The target is the ribosome maturation factor RimM from Pseudomonadota, a protein that helps assemble the small ribosomal subunit. The sequence used here may be only one domain of it.

Target sequence: MKSAHKPVELGYISAVHGIKGWVKVHSWTKPMEAIFNYQPWLLEKDKKPVNIVDGRKQGKGLAALLPDYEDREQAARLVGQKIFCRREQLPATEKDEYYWSDLEGLEVRTTHGESLGRVERMMDTGANDVMVIRGDRERLVPFVQGQYVTRVDLEEKLIEVDWDPEF

The site combines a greasy strand surface with a more polar rim. Target strand residues Met123, Val130, Val132, Leu140 and Pro142 offer hydrophobic surface, with the charged Arg121 and Glu138 among them. Target loops add the aromatic Tyr148, Trp163 and Phe167, the acidic Asp164 and Glu166, the basic Arg137, and a small polar stretch from Thr125 to Asn128.

The binder is an 83-residue minibinder that meets this site with two helices.

Starting binder sequence: QEKEKRLRKRQKKMLARPLLKASRRYKEAKRRLREGIRRGASEDELERLYEEFRRTRRLYAFFSSMFEEFMRMEEELERRARQ

Predicted structure:
Amino acid sequence: MKSAHKPVELGYISAVHGIKGWVKVHSWTKPMEAIFNYQPWLLEKDKKPVNIVDGRKQGKGLAALLPDYEDREQAARLVGQKIFCRREQLPATEKDEYYWSDLEGLEVRTTHGESLGRVERMMDTGANDVMVIRGDRERLVPFVQGQYVTRVDLEEKLIEVDWDPEF
Amino acid sequence: QEKEKRLRKRQKKMLARPLLKASRRYKEAKRRLREGIRRGASEDELERLYEEFRRTRRLYAFFSSMFEEFMRMEEELERRARQ
Repeated sequence: MKSAHKPVELGYISAVHGIKGWVKVHSWTKPMEAIFNYQPWLLEKDKKPVNIVDGRKQGKGLAALLPDYEDREQAARLVGQKIFCRREQLPATEKDEYYWSDLEGLEVRTTHGESLGRVERMMDTGANDVMVIRGDRERLVPFVQGQYVTRVDLEEKLIEVDWDPEF
Repeated sequence: QEKEKRLRKRQKKMLARPLLKASRRYKEAKRRLREGIRRGASEDELERLYEEFRRTRRLYAFFSSMFEEFMRMEEELERRARQ
């Protein structure tokens, strides 16, 4: 079993919500509510699995209630923590869909063969994902397939991009 | 916490750099397009200038949106800390 080596980041706890222990959740999943389907969650600090008591869409965001957090003061200790799950909790991806954990560490190369480095991590900007690439310098390249990203090859551990290496 | 504040400050600089670069390229592309129109450049040259203008505008919009999202998250975290 490979799940214990690298948990998959799903989102983070962004704020306290109300006075009864609820928190606001920012989700990287698409749709955003899918984060509730990937339980138990693993919180960044203690990494112990936790199943939420309740979760729902709240306006443009999400709210969740975790066990043992019953007031605002207790809930505040959760704010800022990233939410992970084990990889095997994720469904198999469809063709041309990729988990962020599958992209991390891949080499990024331009369509002309110039290496930009390796994907250090992914970021969600609301509209599209961005690859944070560590190489001779740090680069941010939008993960937009068919535009900036021309090929993803998990077997060769390579991402090909249409990108100005001087940018 | 002080450690988390330093990390967020570093992340802000990381996001600002490509935004600034994209902004400069967009402004230059816009200026060259306006100049080309003023001087009556050929259809081929104008087409290339429009293509570059649209390309730089798209990339600038992307990084601008990314930076705005980061700043919104920062404001939310600071607002929470005061409650």

In the starting model, binder Met14 and Leu15 on helix 1 cover target Leu140 and Met123. Binder Leu59, Phe62, Phe63 and Met66 on helix 2 supply most of the remaining hydrophobic contact, and binder Arg25 forms a salt bridge with target Asp164.

Every structure and every outcome below is computed; no binding has been measured. Each trial mutates the incumbent, meaning the best-ranked design so far, and a mutation is carried forward only if it is predicted to beat that incumbent.

## Trial 1: Ala22→Pro

Binder residue 22 lies on helix 1. Does Ala22→Pro leave the binding affinity of the binder intact?

No, predicted affinity drops, and the incumbent stays. Binder Ala22 makes only light contact with target Phe167. With proline there, the model no longer settles on a trustworthy placement, so new contacts cannot be read. A likely reason is that proline fits poorly within a helix, which could disturb the surface helix 1 presents.

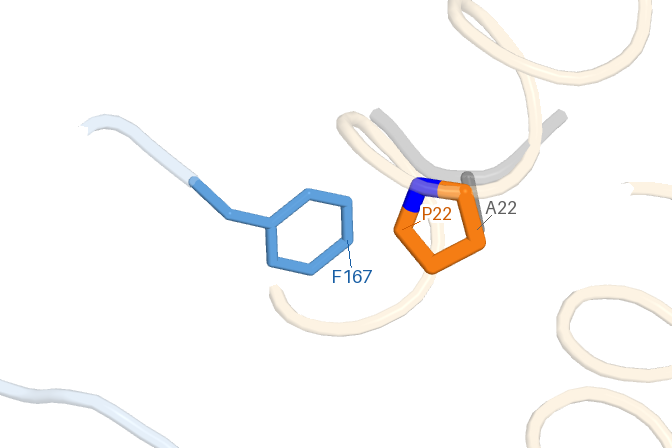
Close-up of Ala22→Pro laid onto the earlier design's pose, with the old side chain gray, the new one orange and target Phe167 blue. Each close-up shows one of several predicted models, with close polar atoms joined by dashes; only those that persist from model to model count as bonds in the text.

## Trial 2: Arg6→Glu

Binder residue 6 sits near the start of helix 1. Arg6→Glu reverses its charge: keep or toss, binding-wise?

Either; predicted binding is about the same, and the incumbent is retained. Neither binder Arg6 nor its glutamate replacement holds a steady contact with the target. Even a full charge reversal probably matters little where the side chain has no regular partner.

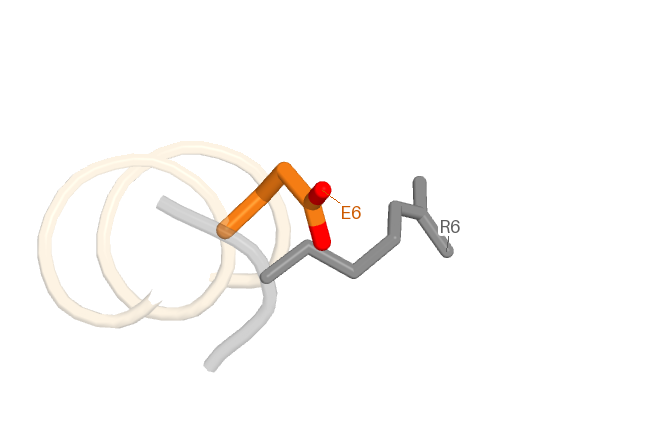
Close-up of Arg6→Glu, with the old binder laid onto the new pose and no target residue close enough to be drawn.

## Trial 3: Arg54→Tyr and Met66→Ile

Both mutations fall on helix 2. Estimate whether Arg54→Tyr with Met66→Ile improves, impairs or maintains binding.

The pair likely improves binding, and this design becomes the incumbent. Binder Arg54 has no steady target contact, whereas Tyr54 lies against target Tyr12, Val79 and Gly80. Binder Met66 touches target Thr125, Val130 and Leu140; Ile66 keeps only Thr125. The binder also shifts on the target. The new aromatic contact may outweigh what residue 66 gives up, but the mutations came together, so neither can be credited alone.

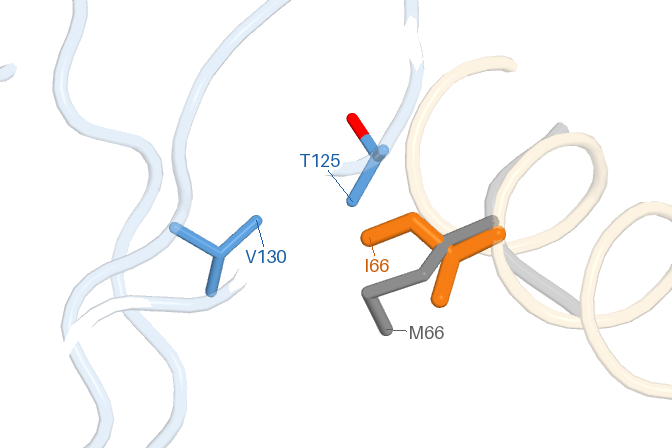
Close-up of Met66→Ile, with the old binder laid onto the new pose and target Thr125 and Val130 shown.

## Trial 4: Met14→Lys and Ile66→Tyr

One mutation is on helix 1, the other on helix 2. Is the binder with Met14→Lys and Ile66→Tyr a worse binder than the incumbent?

Yes, it is predicted to bind worse, so the incumbent remains. Binder Met14 lies against target Glu138 and Leu140. Lys14 forms a salt bridge with Glu138, but its charge also comes near the like charge of target Arg121, and the contact with Leu140 goes. At binder residue 66, tyrosine keeps target Thr125 and adds Val130, while binder Phe62 loses target Asn128. Placing a charge where a greasy side chain met Leu140 may be the cost, though the pairing leaves the blame unassigned.

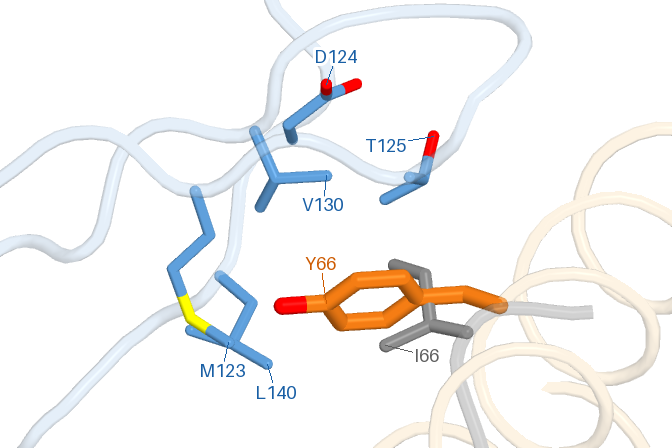
Close-up of Ile66→Tyr, with target Met123, Asp124, Thr125, Val130 and Leu140 shown.

## Trial 5: Pro18→Ala

Binder residue 18 is on helix 1. Does Pro18→Ala strengthen how the binder holds onto the target?

No, predicted binding stays roughly where it was, and the incumbent keeps Pro18. Proline and alanine both only graze target Leu140 and Phe167. Elsewhere, binder Gln11 gains target Met123 and binder Met14 gains Val132, while binder Arg10 comes near the like-charged target Arg121. With so little contact at residue 18 itself, a small change in side chain may simply have little to alter.

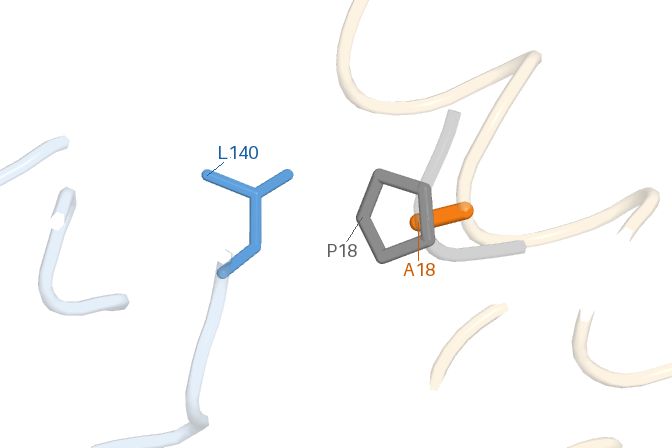
Close-up of Pro18→Ala, with the old binder laid onto the new pose and target Leu140 shown.

## Trial 6: Phe62→Tyr and Phe63→Leu

These neighbors sit on helix 2. Do Phe62→Tyr and Phe63→Leu together leave the binding affinity of the binder intact?

No, predicted affinity drops by a large margin, and the incumbent stands. Binder Phe62 rests against target Asn128, Val130 and Pro142, and Phe63 against target Leu140, Trp163 and Phe167. The model finds no reliable placement for the double mutant, so its contacts cannot be compared. Tyrosine brings a polar hydroxyl to a largely greasy spot, and leucine gives up an aromatic ring beside aromatic residues; either could hurt, and this trial cannot separate them.

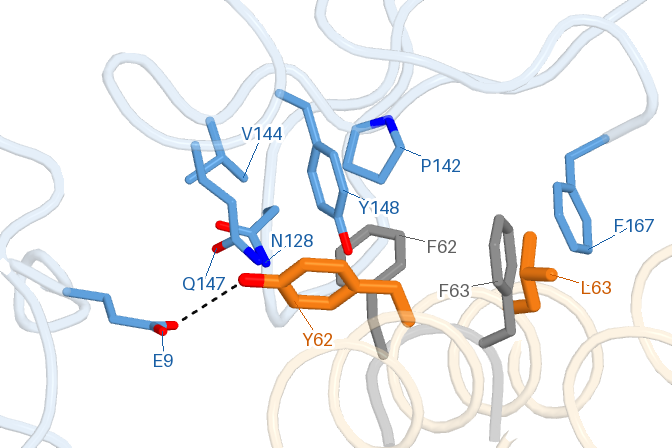
Close-up of Phe62→Tyr and Phe63→Leu, with target Glu9, Asn128, Pro142, Val144, Gln147, Tyr148 and Phe167 shown.

## Trial 7: Met14→Tyr and Lys21→Gly

Both mutations are on helix 1. Met14→Tyr with Lys21→Gly: keep or toss, binding-wise?

Toss; predicted binding is far worse, and the incumbent is unchanged. Binder Met14 contacts target Glu138 and Leu140. Binder Lys21 lies along target Phe167, despite sitting near the like charge of target Arg137. Once again the model gives no dependable placement for the variant. Glycine has no side chain with which to cover Phe167, which may contribute, but the effect of Tyr14 cannot be split from it.

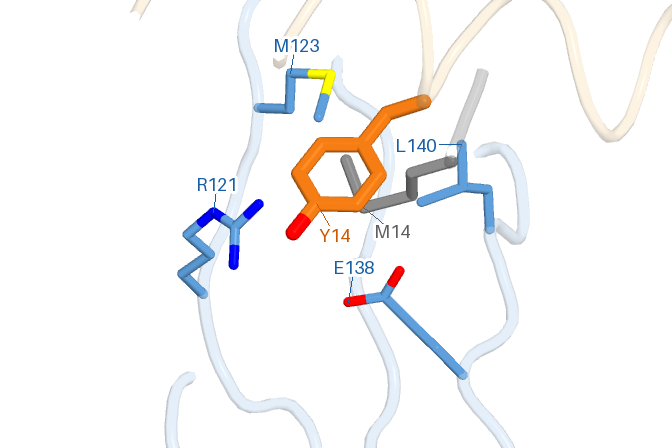
Close-up of Met14→Tyr, with target Arg121, Met123, Glu138 and Leu140 shown.

## Trial 8: Ile66→Asn

The incumbent carries Ile66 on helix 2. Estimate whether Ile66→Asn improves, impairs or maintains binding.

It likely improves binding, and the Asn66 design is the new incumbent. Binder Ile66 touches only target Thr125. Asn66 contacts both Thr125 and Asn128, hydrogen-bonding to each and also to the backbone of Asn128. The pose shifts as well, bringing binder Gln11 against target Met123 and binder Met14 against Met123 and Val132. A polar side chain plausibly suits this polar loop better than a purely greasy one.

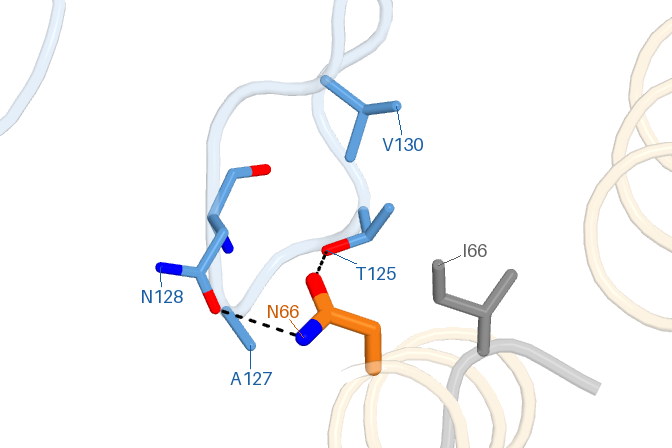
Close-up of Ile66→Asn, with target Thr125, Ala127, Asn128 and Val130 shown.

## Trial 9: Arg55→Glu

Binder residue 55 is on helix 2. Is this binder a worse binder after Arg55→Glu than the incumbent is?

Yes, it is predicted to bind worse, so Arg55 stays. Binder Arg55 makes slight contact with target Asp164, while Glu55 lies against target Trp28. Binder Arg58 gains a hydrogen bond to target Gln147, but binder Phe62 loses Val130, Phe63 loses Leu140, and Asn66 loses its hydrogen bond to the backbone of Asn128. Trading a positive charge for a negative one near the acidic Asp164 is probably unfavorable.

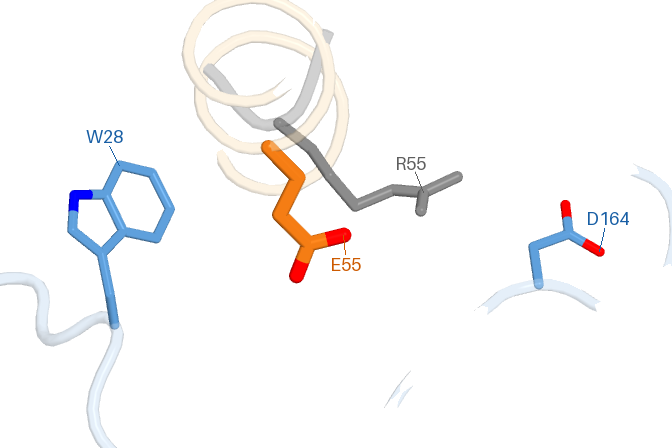
Close-up of Arg55→Glu, with target Trp28 and Asp164 shown.

## Trial 10: Gln11→Asn

Binder residue 11 is on helix 1. Does Gln11→Asn strengthen how the binder holds onto the target?

Yes, it is predicted to strengthen binding, and the Asn11 design becomes the incumbent. Binder Gln11 rests against target Met123. Asn11 keeps that contact and adds a hydrogen bond to target Arg121. The shorter side chain carries the same kind of polar group, which seems better placed here to meet Arg121.

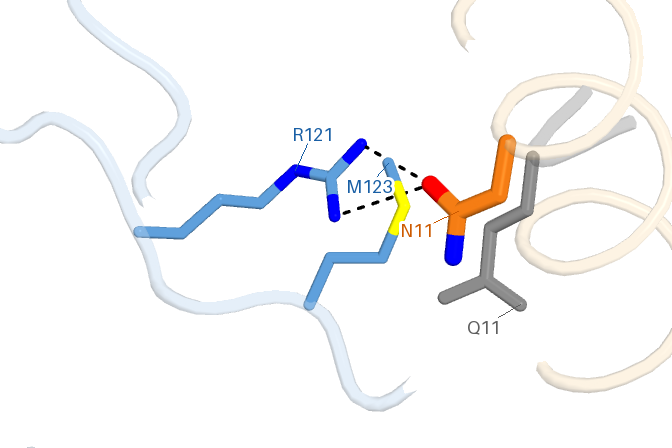
Close-up of Gln11→Asn, with target Arg121 and Met123 shown.

## Trial 11: Met14→Trp

This time binder Met14, on helix 1, changes alone. Does Met14→Trp leave the binding affinity of the binder intact?

No, predicted affinity drops sharply, and Met14 is kept. Locally the contacts look richer: Trp14 retains target Met123, Val132, Glu138 and Leu140, then adds Arg121 and a hydrogen bond to Glu138. Binder Arg17 also gains a salt bridge with Glu138. Against that, binder Pro18 loses target Phe167 and binder Phe70 loses Thr125. These contacts do not explain so large a fall; tryptophan's bulk may strain the fit around it.

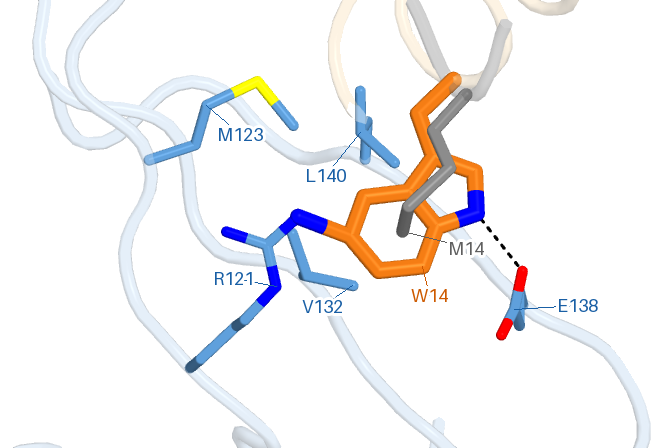
Close-up of Met14→Trp, with target Arg121, Met123, Val132, Glu138 and Leu140 shown.

## Trial 12: Lys21→Asp

Binder residue 21 is on helix 1. Lys21→Asp: keep or toss, binding-wise?

Toss; predicted binding worsens, and the incumbent retains Lys21. This may surprise, since binder Lys21 sits near the like-charged target Arg137 and the mutation removes that clash of charges. Asp21 still touches target Phe167, yet forms no salt bridge with Arg137. The acidic target Glu166 is also nearby, so a negative charge here may be unwelcome.

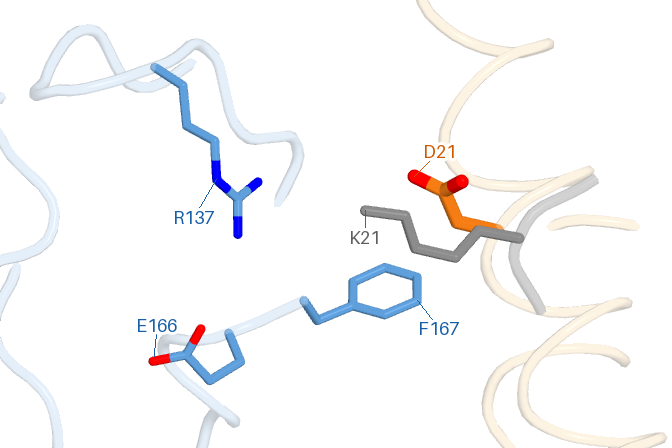
Close-up of Lys21→Asp, with target Arg137, Glu166 and Phe167 shown.

## Trial 13: Tyr54→His and Leu59→Met

Both mutations are on helix 2. Estimate whether Tyr54→His with Leu59→Met improves, impairs or maintains binding.

The pair likely impairs binding, and the incumbent holds. Histidine keeps the contact that binder Tyr54 has with target Tyr12. Binder Leu59 lies against target Tyr148, Trp163 and Phe167; Met59 keeps the last two but loses Tyr148. Binder Asn66 also loses its hydrogen bond to the backbone of Asn128. The thinner contact at residue 59 may matter, but the trial does not isolate it.

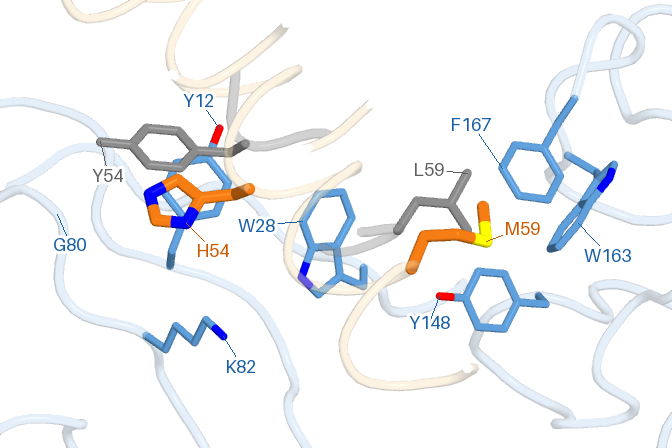
Close-up of Leu59→Met and Tyr54→His, with target Tyr12, Trp28, Gly80, Lys82, Tyr148, Trp163 and Phe167 shown.

## Trial 14: Leu59→Trp

Now binder Leu59, on helix 2, changes alone. Is this binder a worse binder after Leu59→Trp than the incumbent is?

Yes, it is predicted to bind far worse, and Leu59 remains. Trp59 keeps target Trp163 and Phe167 and gains Asp164, but loses Tyr148. Binder Lys21 gains a salt bridge with target Glu166, and binder Phe62 reaches Trp163. Meanwhile binder Met14 loses Met123, and binder Pro18 loses both Leu140 and Phe167. The larger side chain may push helix 1 away from its better fit.

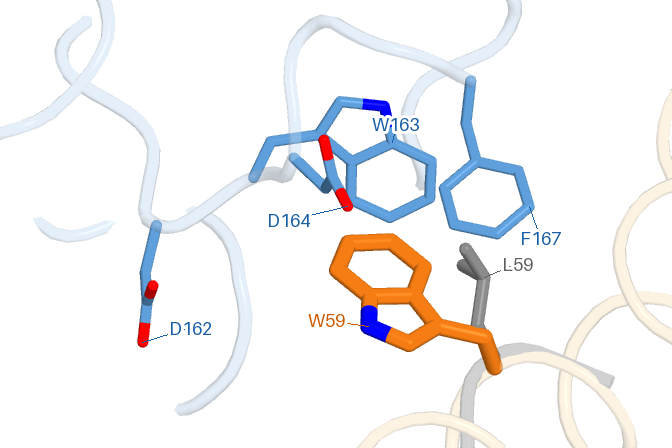
Close-up of Leu59→Trp, with the old binder laid onto the new pose and target Asp162, Trp163, Asp164 and Phe167 shown.

## Trial 15: Ala22→Val

Binder residue 22, on helix 1, is mutated again. Does Ala22→Val strengthen how the binder holds onto the target?

No, predicted binding gets much weaker, and Ala22 stays. Both alanine and valine rest against target Phe167. The variant even gains salt bridges, from binder Arg25 to target Glu166 and from binder Arg55 to Asp164, and binder Phe62 reaches Trp163. In exchange, binder Met14 loses Met123 and binder Pro18 loses Leu140 and Phe167. Valine's extra size may be too much for a tight spot.

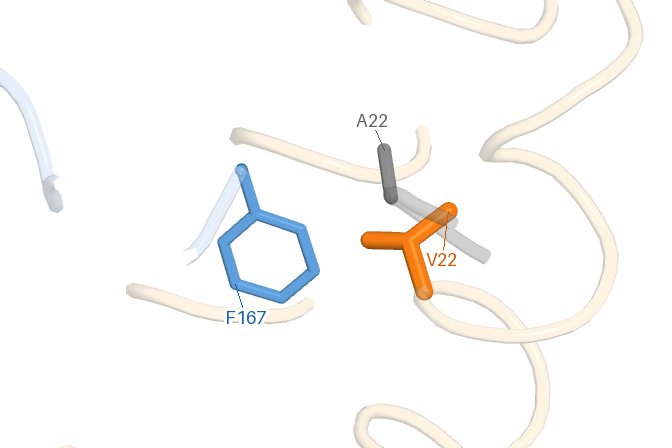
Close-up of Ala22→Val, with target Phe167 shown.

## Trial 16: Asn11→Asp

The incumbent has Asn11 on helix 1. Does Asn11→Asp leave the binding affinity of the binder intact?

Yes, predicted affinity is about the same, and the incumbent keeps Asn11. Asparagine hydrogen-bonds to target Arg121; aspartate forms a salt bridge with it instead. Both also touch target Met123. A neutral polar partner and an acidic one appear to serve Arg121 about equally well.

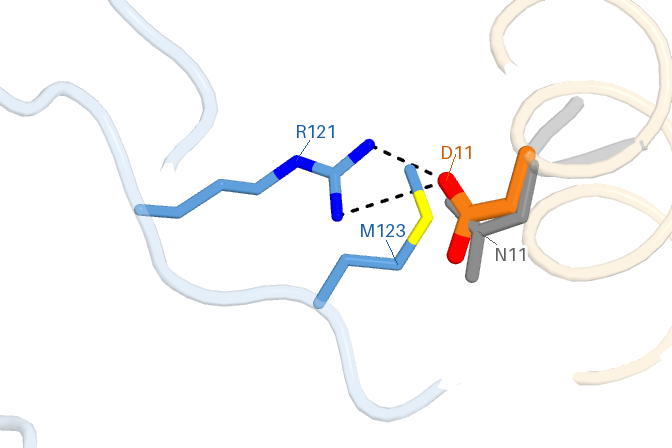
Close-up of Asn11→Asp, with target Arg121 and Met123 shown.

## Trial 17: Pro18→Ala

This mutation returns, now on an incumbent that also carries Asn11 and Asn66. Pro18→Ala on helix 1: keep or toss, binding-wise?

Keep; predicted binding improves, and the Ala18 design becomes the incumbent. The contacts do not explain why. Binder Pro18 rests against target Leu140 and Phe167, while Ala18 only skims them. Binder Met14 loses Met123 and Phe63 loses Trp163, with binder Leu7 gaining Arg121 in return. Alanine suits a helix better than proline, but that was equally true in trial 5, where the result was flat, so the surrounding design may matter.

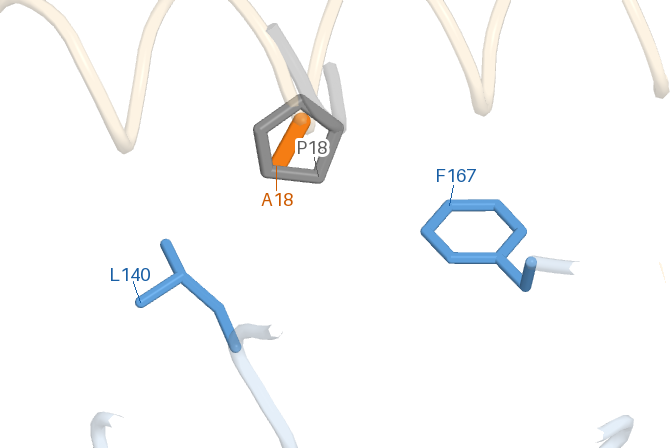
Close-up of Pro18→Ala, with target Leu140 and Phe167 shown.

## Trial 18: Arg25→Lys

Binder residue 25 is on helix 1. Estimate whether Arg25→Lys improves, impairs or maintains binding.

It likely maintains binding, and the incumbent keeps Arg25. Binder Arg25 forms a salt bridge with target Asp164, hydrogen-bonds to the backbone of Glu166 and lies against Phe167. Lys25 keeps only the Phe167 contact. Binder Arg17, however, gains a salt bridge with target Glu138, which may offset the loss.

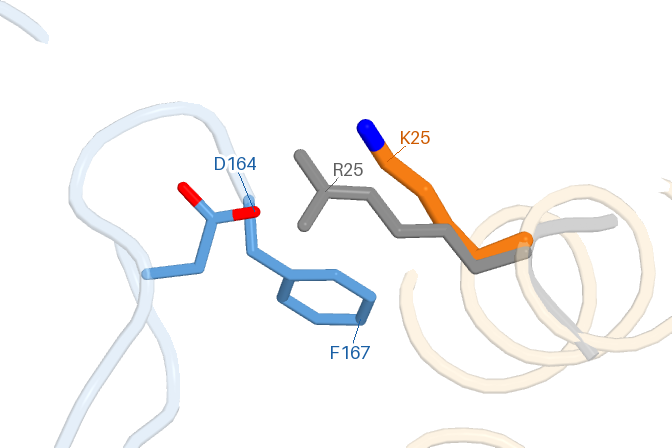
Close-up of Arg25→Lys, with the old binder laid onto the new pose and target Asp164 and Phe167 shown.

## The final design

The best-ranked design is the incumbent from trial 17, carrying Asn11, Ala18, Tyr54 and Asn66. It is predicted to bind far better than the starting binder, and its modelled interface is confident.

Final binder sequence: QEKEKRLRKRNKKMLARALLKASRRYKEAKRRLREGIRRGASEDELERLYEEFYRTRRLYAFFSSNFEEFMRMEEELERRARQ

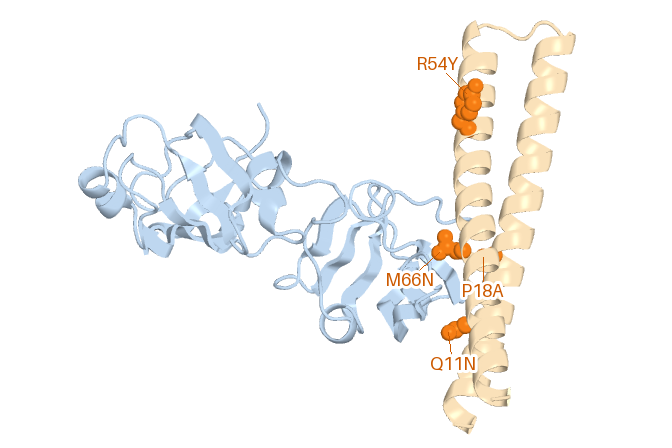
The whole final complex, with the target pale blue, the binder pale orange and the side chains that differ from the start shown as orange spheres.

## What this target wants from a binder

The predictions favor a greasy core with polar side chains at chosen points on its edge. In the final model, binder Met14, Leu15, Leu59, Phe62 and Phe63 cover the target's hydrophobic strands and aromatic loops. Size matters as much as greasiness: tryptophan at residue 14 or 59 is predicted to be far worse. The two phenylalanines also look worth keeping, though they were only changed together.

Binder residue 22 favors small alanine; proline and valine both fare worse. Residue 18 is less settled, since alanine is neutral in one background and better in a later one.

At the rim, residue 66 favors asparagine over isoleucine beside target Thr125 and Asn128. Residue 11 favors asparagine over glutamine near target Arg121, with aspartate about equal. Residue 21 favors lysine over aspartate, residue 55 favors arginine over glutamate, and residue 25 accepts either arginine or lysine. Tyrosine at residue 54 arrived in a favorable pair, so its own worth is unproven.

What to avoid, on these predictions, is extra bulk in the packed core, proline at residue 22, and negative charge near the target's acidic Asp164 and Glu166. A longer list of contacts is not a safe guide either: Trp14 gained several and was still predicted to bind far worse.